# Shaping a minibinder for 8-oxo-dGTP diphosphatase

Our target is 8-oxo-dGTP diphosphatase from Gammaproteobacteria: MKVIDVAVGVIKREQEIYISKRAADLHQGGKWEFPGGKQESGETSAQALTRELKEEVGIQVIHIQDYMLIEHDYGDKCVRLHIQLVDKFSGEPTHLEGQISRWVNIAQLTDFDFPAANVAIVAKLQQEFL

We start from this minibinder: SRKMSWYDLLRELMKDYSKRMMKELKKLGYGGEERKRIVNAYNKEQGDVIFSDEEMEEILEEADEELEEEERRNQ

Co-folded model of the target and the binder:
């Protein structure tokens, strides 16, 4: 079985989380997502997320901690989503490819439409920080 | 240029898995409509990406084409 590791970032500033909107022309277009990407060979999840956040949203990560591990079994492949909380960084997040993005108060996250894979992340944030 | 998001990766993996399920269900004797219903129900229960009816039809057709090609290679 092949394992694919993906790093996913929950960027938190005070009571707000940074999210971006998926392109409307994709299946489930118009849904919101957290930034991240596939881990490259030889990277830890923290290293992968640090690289991805610089590339996608233009921040330099200062502090990361593990938050959740979500696994999906696709038969011959297993995807592990390493959800990591980023609460110290430099720079102002902005989506470098021009997609819509927002800071959203944790209390209002359930007002936003997320793919089913992300609902557990929202639930944990609300349980922990509200 | 636009980069593929990690949600696109999950979607691609789920499409591949759905196709494999379609092939296995055909080997068990299920028809096309039943196969689509079974795979769709499985995907929904897992909380993963939900495919439209059109996408499910495409996945079914690709699965059938791949099985036909495999059968030709095994002749």
């Amino acid at each position: 079985m092949k394992v694919i590791d993906v790093a996913v970032g929950v960027i938190k500033r005070e009571q707000e989380i940074y999210i971006s909107k998926r392109a409307a022309d994709l299946h489930q277009g118009g849904k919101w997502e957290f930034p991240g990407g596939k881990q490259e060979s030889g990277e830890t999840s923290a290293q992968a997320l640090t690289r991805e956040l610089k590339e996608e949203v233009g921040i330099q990560v200062i502090h990361i901690q593990d938050y959740m591990l979500i696994e999906h079994d696709y038969g011959d492949k297993c995807v592990r989503l390493h959800i990591q909380l980023v609460d110290k960084f430099s720079g102002e997040p902005t989506h470098l490819e021009g997609q819509i993005s927002r800071w959203v108060n944790i209390a209002q996250l359930t007002d936003f439409d997320f793919p089913a894979a992300n609902v557990a992340i929202v639930a944990k944030l609300q349980q922990e920080f509200l | 240029s636009r980069k593929m998001s990690w949600y696109d990766l999950l979607r691609e993996l789920m499409k591949d898995y759905s196709k494999r399920m379609m092939k296995e269900l055909k080997k068990l004797g299920y028809g096309g409509e039943e196969r689509k219903r079974i795979v769709n129900a499985y995907n929904k229960e897992q909380g993963d990406v939900i495919f439209s009816d059109e996408e499910m039809e495409e996945i079914l057709e690709e699965a059938d084409e791949e099985l036909e090609e495999e059968e030709r290679r095994n002749q």

Every structure and binding effect here is computed rather than measured.

## The binder's N-terminus and first helix

We begin with S1R, at the tip of the binder. The starting design has no reliable placement on the target, so we cannot say what S1 touches. Bearing the S1R substitution, the binder is predicted to bind with essentially unchanged strength. Its placement remains uncertain, and the starting design stays our incumbent, the one each candidate is built from and compared with.

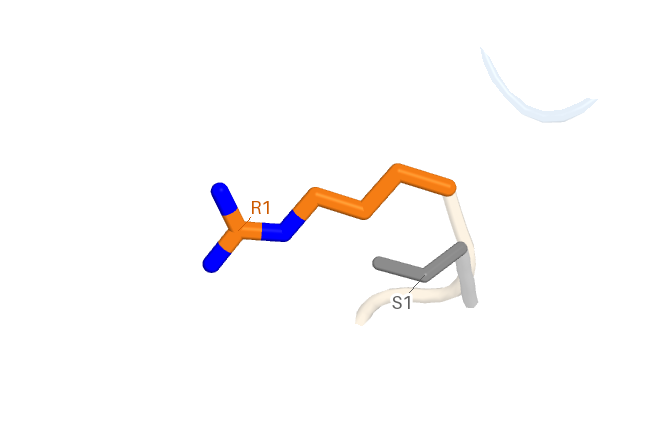
S1R, with the old side chain gray and the new one orange; target residues, blue in these close-ups, are too distant to appear here. Dashes in these pictures mark polar contacts in a single prediction; the text goes by what most predictions agree on, which may be fewer bonds.

Next comes R11Y, in the first helix, where the arginine likewise has no partner we can assign. With R11Y in place, predicted binding rises. The binder now settles into a definite position, with Y11 against the target's H27. An aromatic ring plausibly offers that histidine a better surface than a flexible, charged chain does. This becomes the incumbent.

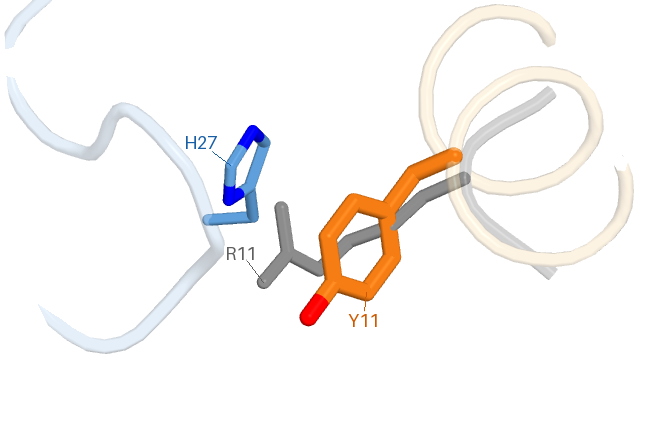
R11Y beside the target's H27.

What about Y11W, which replaces that tyrosine at the target's H27? The Y11W variant is expected to engage the target about as strongly as the incumbent does. Tryptophan rests on the same histidine, suggesting that either ring system serves and extra size adds little. We keep Y11.

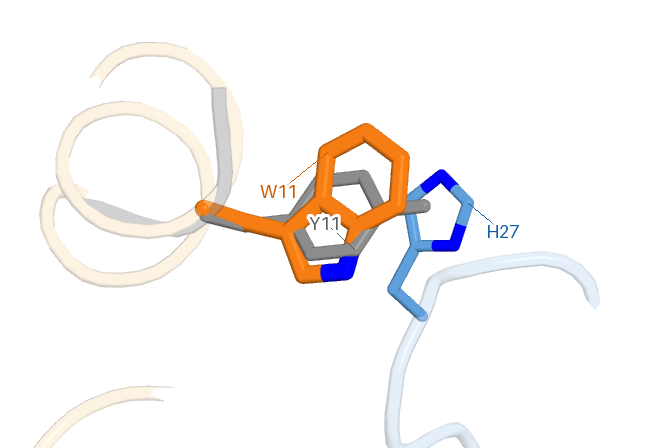
Y11W beside the target's H27.

## The loop after the binder's second helix

Now consider D48S. The aspartate lies against the target's H72 and Y74, hydrogen-bonds to Y74, and makes a backbone-to-backbone hydrogen bond with A117. Bearing D48S, the binder is predicted to bind far more strongly. Serine keeps all these interactions, so the contacts alone don't explain the gain. Perhaps a small, neutral hydroxyl supplies the hydrogen bond without the cost of partly burying a charge. We carry S48 forward.

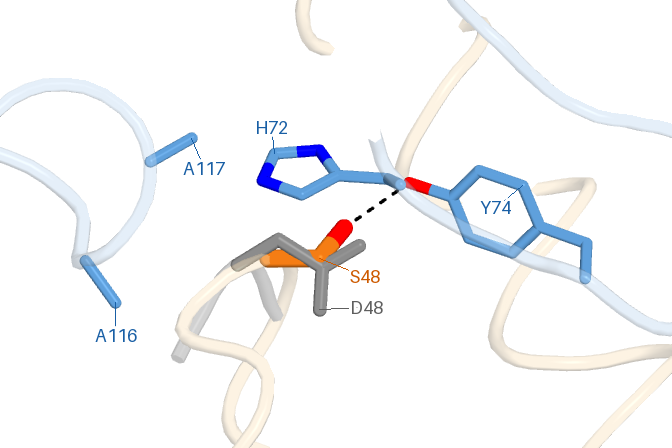
D48S among the target's H72, Y74, A116 and A117.

## Along the face of the first helix

L9Y changes a leucine that rests on the target's K38. With L9Y in place, computed binding falls. The tyrosine still meets K38 and also reaches the target's I4, so touching more does not guarantee a better design. The rigid ring may fit these strand residues less comfortably. L9 stays.

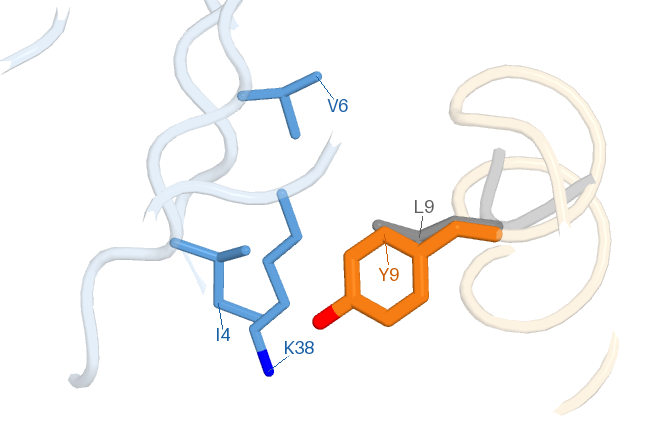
L9Y near the target's I4, V6 and K38.

Farther along, Y17V replaces a tyrosine lying on the target's loop residues Y74 and G75. The Y17V variant is predicted to engage the target more strongly than the incumbent does. Valine touches only Y74. Meanwhile, binder L9 gains the target's I4, while binder Y7 and L13 leave the target's R22 and K77, respectively. A compact side chain may let the helix seat better. V17 joins the incumbent.

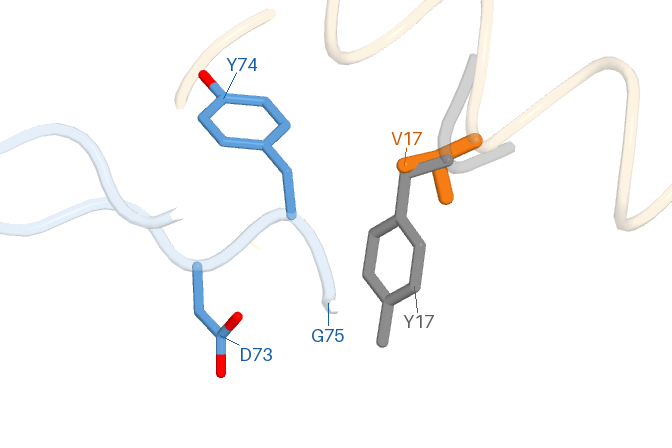
Y17V beside the target's D73, Y74 and G75.

One turn back, L13A changes another residue that leans on the target's Y74. Bearing this substitution, the binder is expected to bind far less strongly. Alanine still touches Y74, but binder L10 loses that ring, and binder Q46 loses its hydrogen bond to the target's D73 backbone. A new salt bridge from binder D16 to the target's K77 apparently cannot compensate. Leucine's bulk probably supports the surrounding packing, and we retain it.

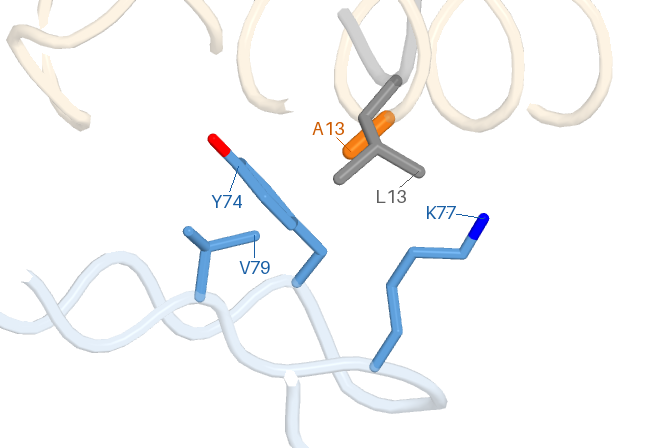
L13A with the target's Y74, K77 and V79.

Next door is M14V, where the methionine also meets the target's Y74. With M14V in place, modelled binding falls sharply. Valine keeps that contact, but binder L10 slips off Y74 and binder I50 leaves the target's A116. A short, branched side chain may be unable to reproduce methionine's flexible reach. M14 stays.

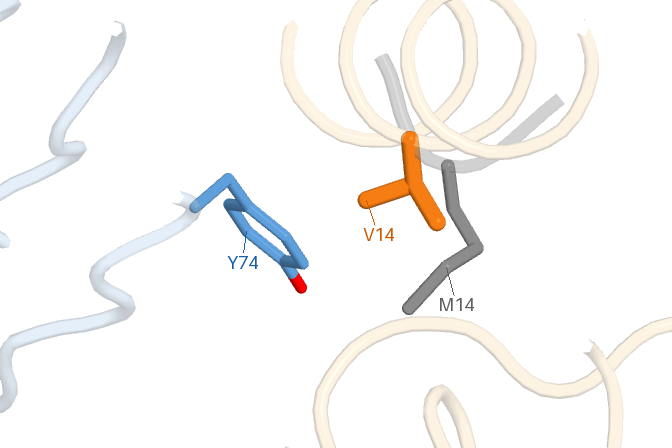
M14V beside the target's Y74.

L10F replaces a leucine nestled against the target's Y74 and V79. The L10F variant is predicted to engage the target far less strongly than the incumbent does. The ring keeps V79 and reaches the target's H72, L81 and A117, yet both it and binder L13 lose Y74. It may be wedging the helix away from that tyrosine. We keep L10.

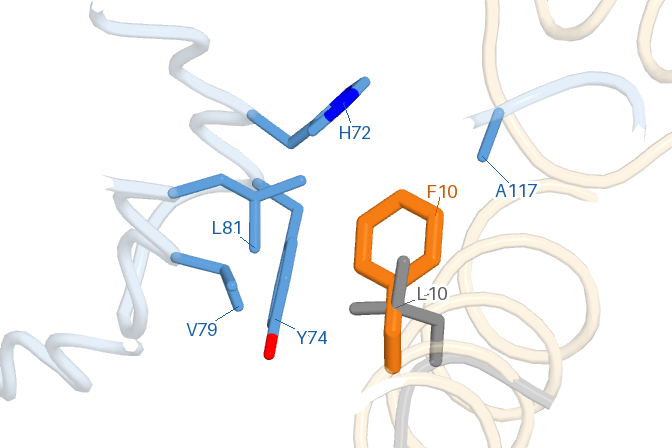
L10F among the target's H72, Y74, V79, L81 and A117.

## The loop facing the target's H72, A116 and A117

We return to the loop with S48R. The serine now touches the target's H72 and hydrogen-bonds to Y74 and, backbone to backbone, to A117. Bearing S48R, the binder is predicted to bind far more weakly. It no longer has a dependable placement, so we cannot read its contacts. Arginine's length and charge probably both suit this site poorly. S48 stays.

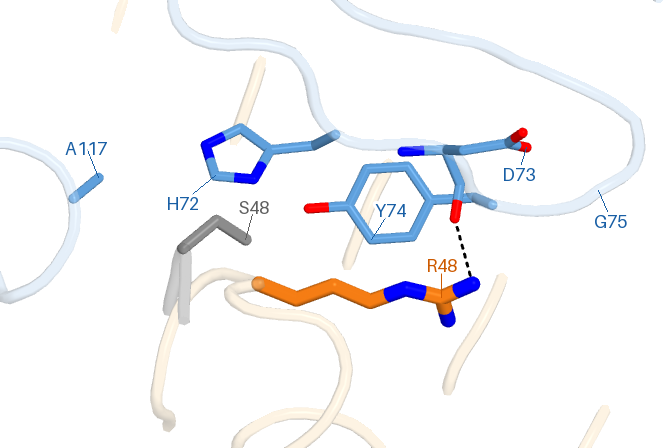
S48R with the target's H72, D73, Y74, G75 and A117.

Nearby, I50E replaces an isoleucine whose side chain covers the target's A116 and whose backbone hydrogen-bonds to Q28. With I50E in place, predicted binding falls. The backbone bond survives, but the A116 contact disappears. A carboxylate is presumably a poor partner for alanine's methyl group, and we retain I50.

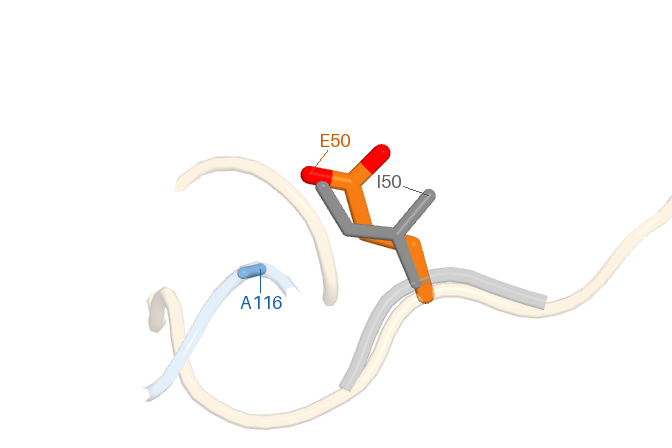
I50E beside the target's A116.

Now take S48L, replacing the serine that meets the target's H72, Y74 and A117. The S48L variant is expected to engage the target much less strongly than the incumbent does. Leucine touches both rings and preserves the backbone bond to A117, but its side chain cannot hydrogen-bond to Y74. Binder L10 also loses Y74. The missing hydroxyl and added bulk may both matter. The incumbent stands.

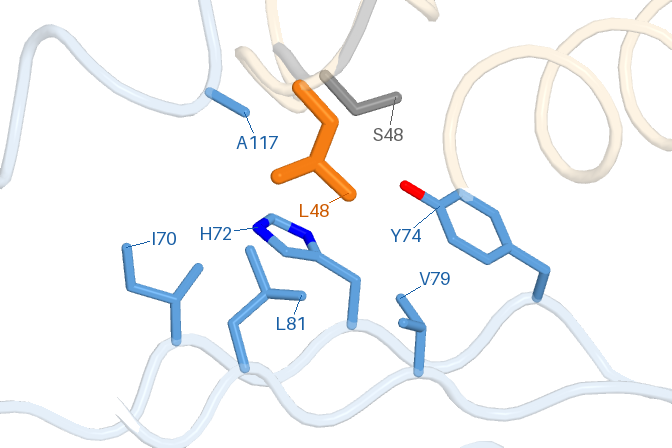
S48L among the target's I70, H72, Y74, V79, L81 and A117.

S48M puts a flexible, unbranched chain in place of that same serine, beside the target's H72 and Y74. Bearing S48M, the binder is computed to bind far less strongly. The H72 contact and the A117 backbone bond persist, while the hydrogen bond to Y74 is again missing. Taken together, the variants suggest that this site prefers something small, polar and uncharged. We keep serine.

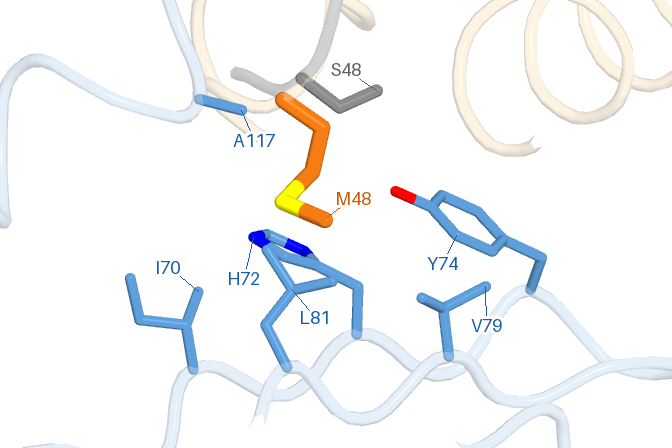
S48M among the target's I70, H72, Y74, V79, L81 and A117.

## The binder's first and second helices

L10Y revisits the leucine on the target's Y74 and V79. With L10Y in place, predicted binding drops steeply. Tyrosine touches the same residues as phenylalanine and adds a hydrogen bond to the target's H72, but binder positions 10 and 13 again lose Y74. Both rings seem to disturb the same packing, and the hydrogen bond does not rescue it. L10 stays.

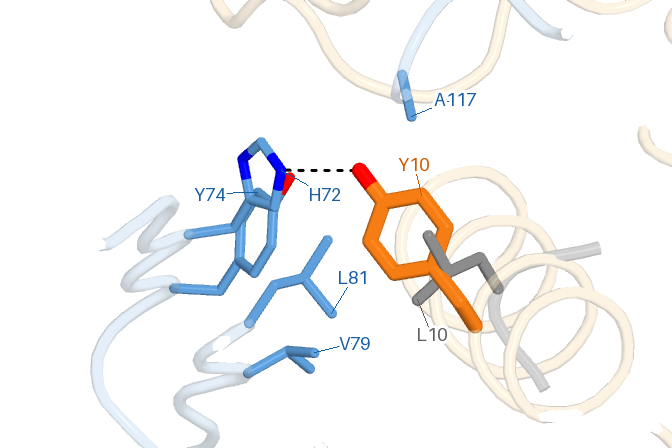
L10Y among the target's H72, Y74, V79, L81 and A117.

In the second helix, V39I changes a valine that has no lasting contact with the target. The V39I variant is predicted to engage the target far less strongly than the incumbent does. Isoleucine makes no lasting contact either, though binder I50 loses the target's A116 and binder Y7 gains its H27. These shifts don't clearly explain so large a loss; the extra carbon may disturb the binder's own packing. We keep V39.

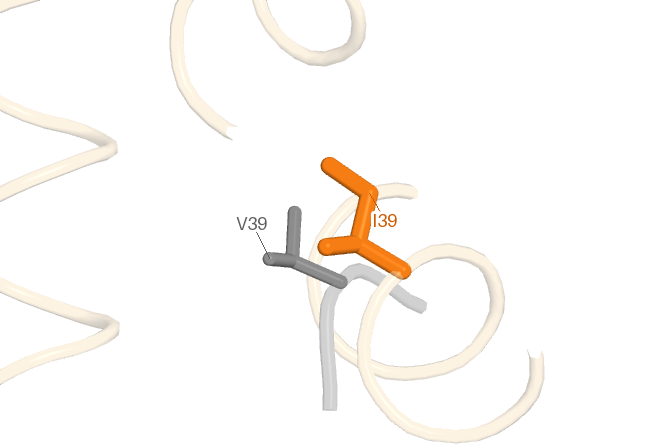
V39I, with no target residue near enough to draw.

Back in the first helix, L13Y replaces a leucine resting on the target's Y74. Bearing L13Y, the binder is expected to bind much more weakly. Tyrosine keeps Y74 and spreads onto the target's I4, K77 and V79, while binder L9 loses I4. Since alanine also fares badly here, the position probably needs an intermediate size. L13 stays.

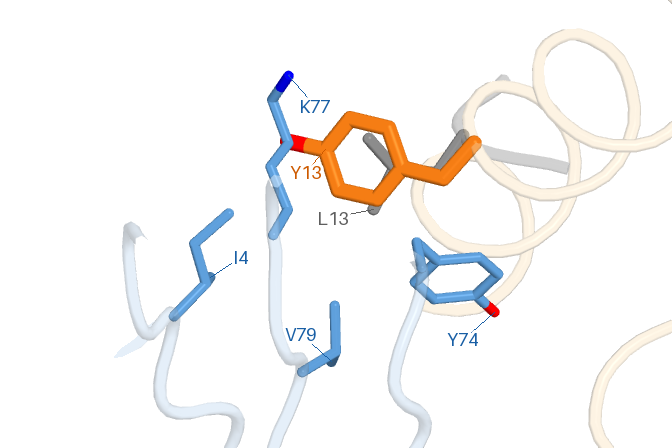
L13Y among the target's I4, Y74, K77 and V79.

## The interface as a whole

Our best design is R11Y/Y17V/D48S, with a confidently modelled interface and far stronger predicted binding than the start: SRKMSWYDLLYELMKDVSKRMMKELKKLGYGGEERKRIVNAYNKEQGSVIFSDEEMEEILEEADEELEEEERRNQ

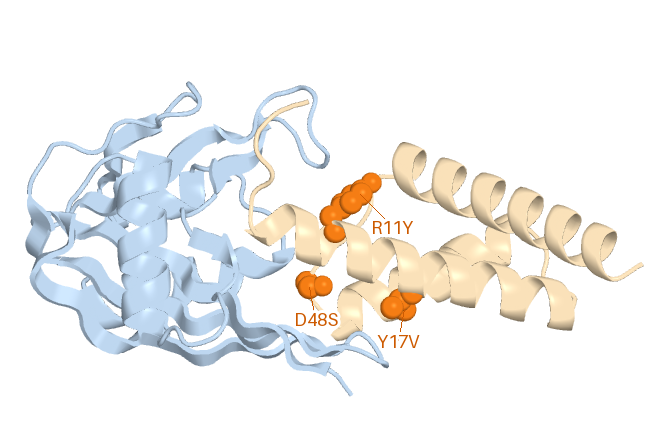
The final complex, with the target pale blue, the binder pale orange and the R11Y/Y17V/D48S side chains as orange spheres.

So what does this target want? The predictions favor a nonpolar helical face around its Y74, formed by binder L10, L13, M14 and V17. Size matters: leucine at 10 and 13, methionine over valine at 14, and valine over tyrosine at 17. They also favor an aromatic residue at binder position 11 against the target's H27, and leucine at 9 against its I4 and K38.

In the binder's loop, they favor a small, neutral hydrogen-bonding residue at 48, here serine, and a nonpolar side chain at 50 over the target's A116. The modelled interface also sets binder W6 against the target's V6, V8 and L81, binder Y7 against its P115, and binder D8 in a salt bridge with its R22, although no candidate tests those positions.

The predictions argue against aromatic rings at binder positions 9, 10 and 13, shortening 13 or 14, bulk or charge at 48, glutamate at 50, and isoleucine at 39. Throughout, they favor side chains that fit their site over those that simply touch more of the target.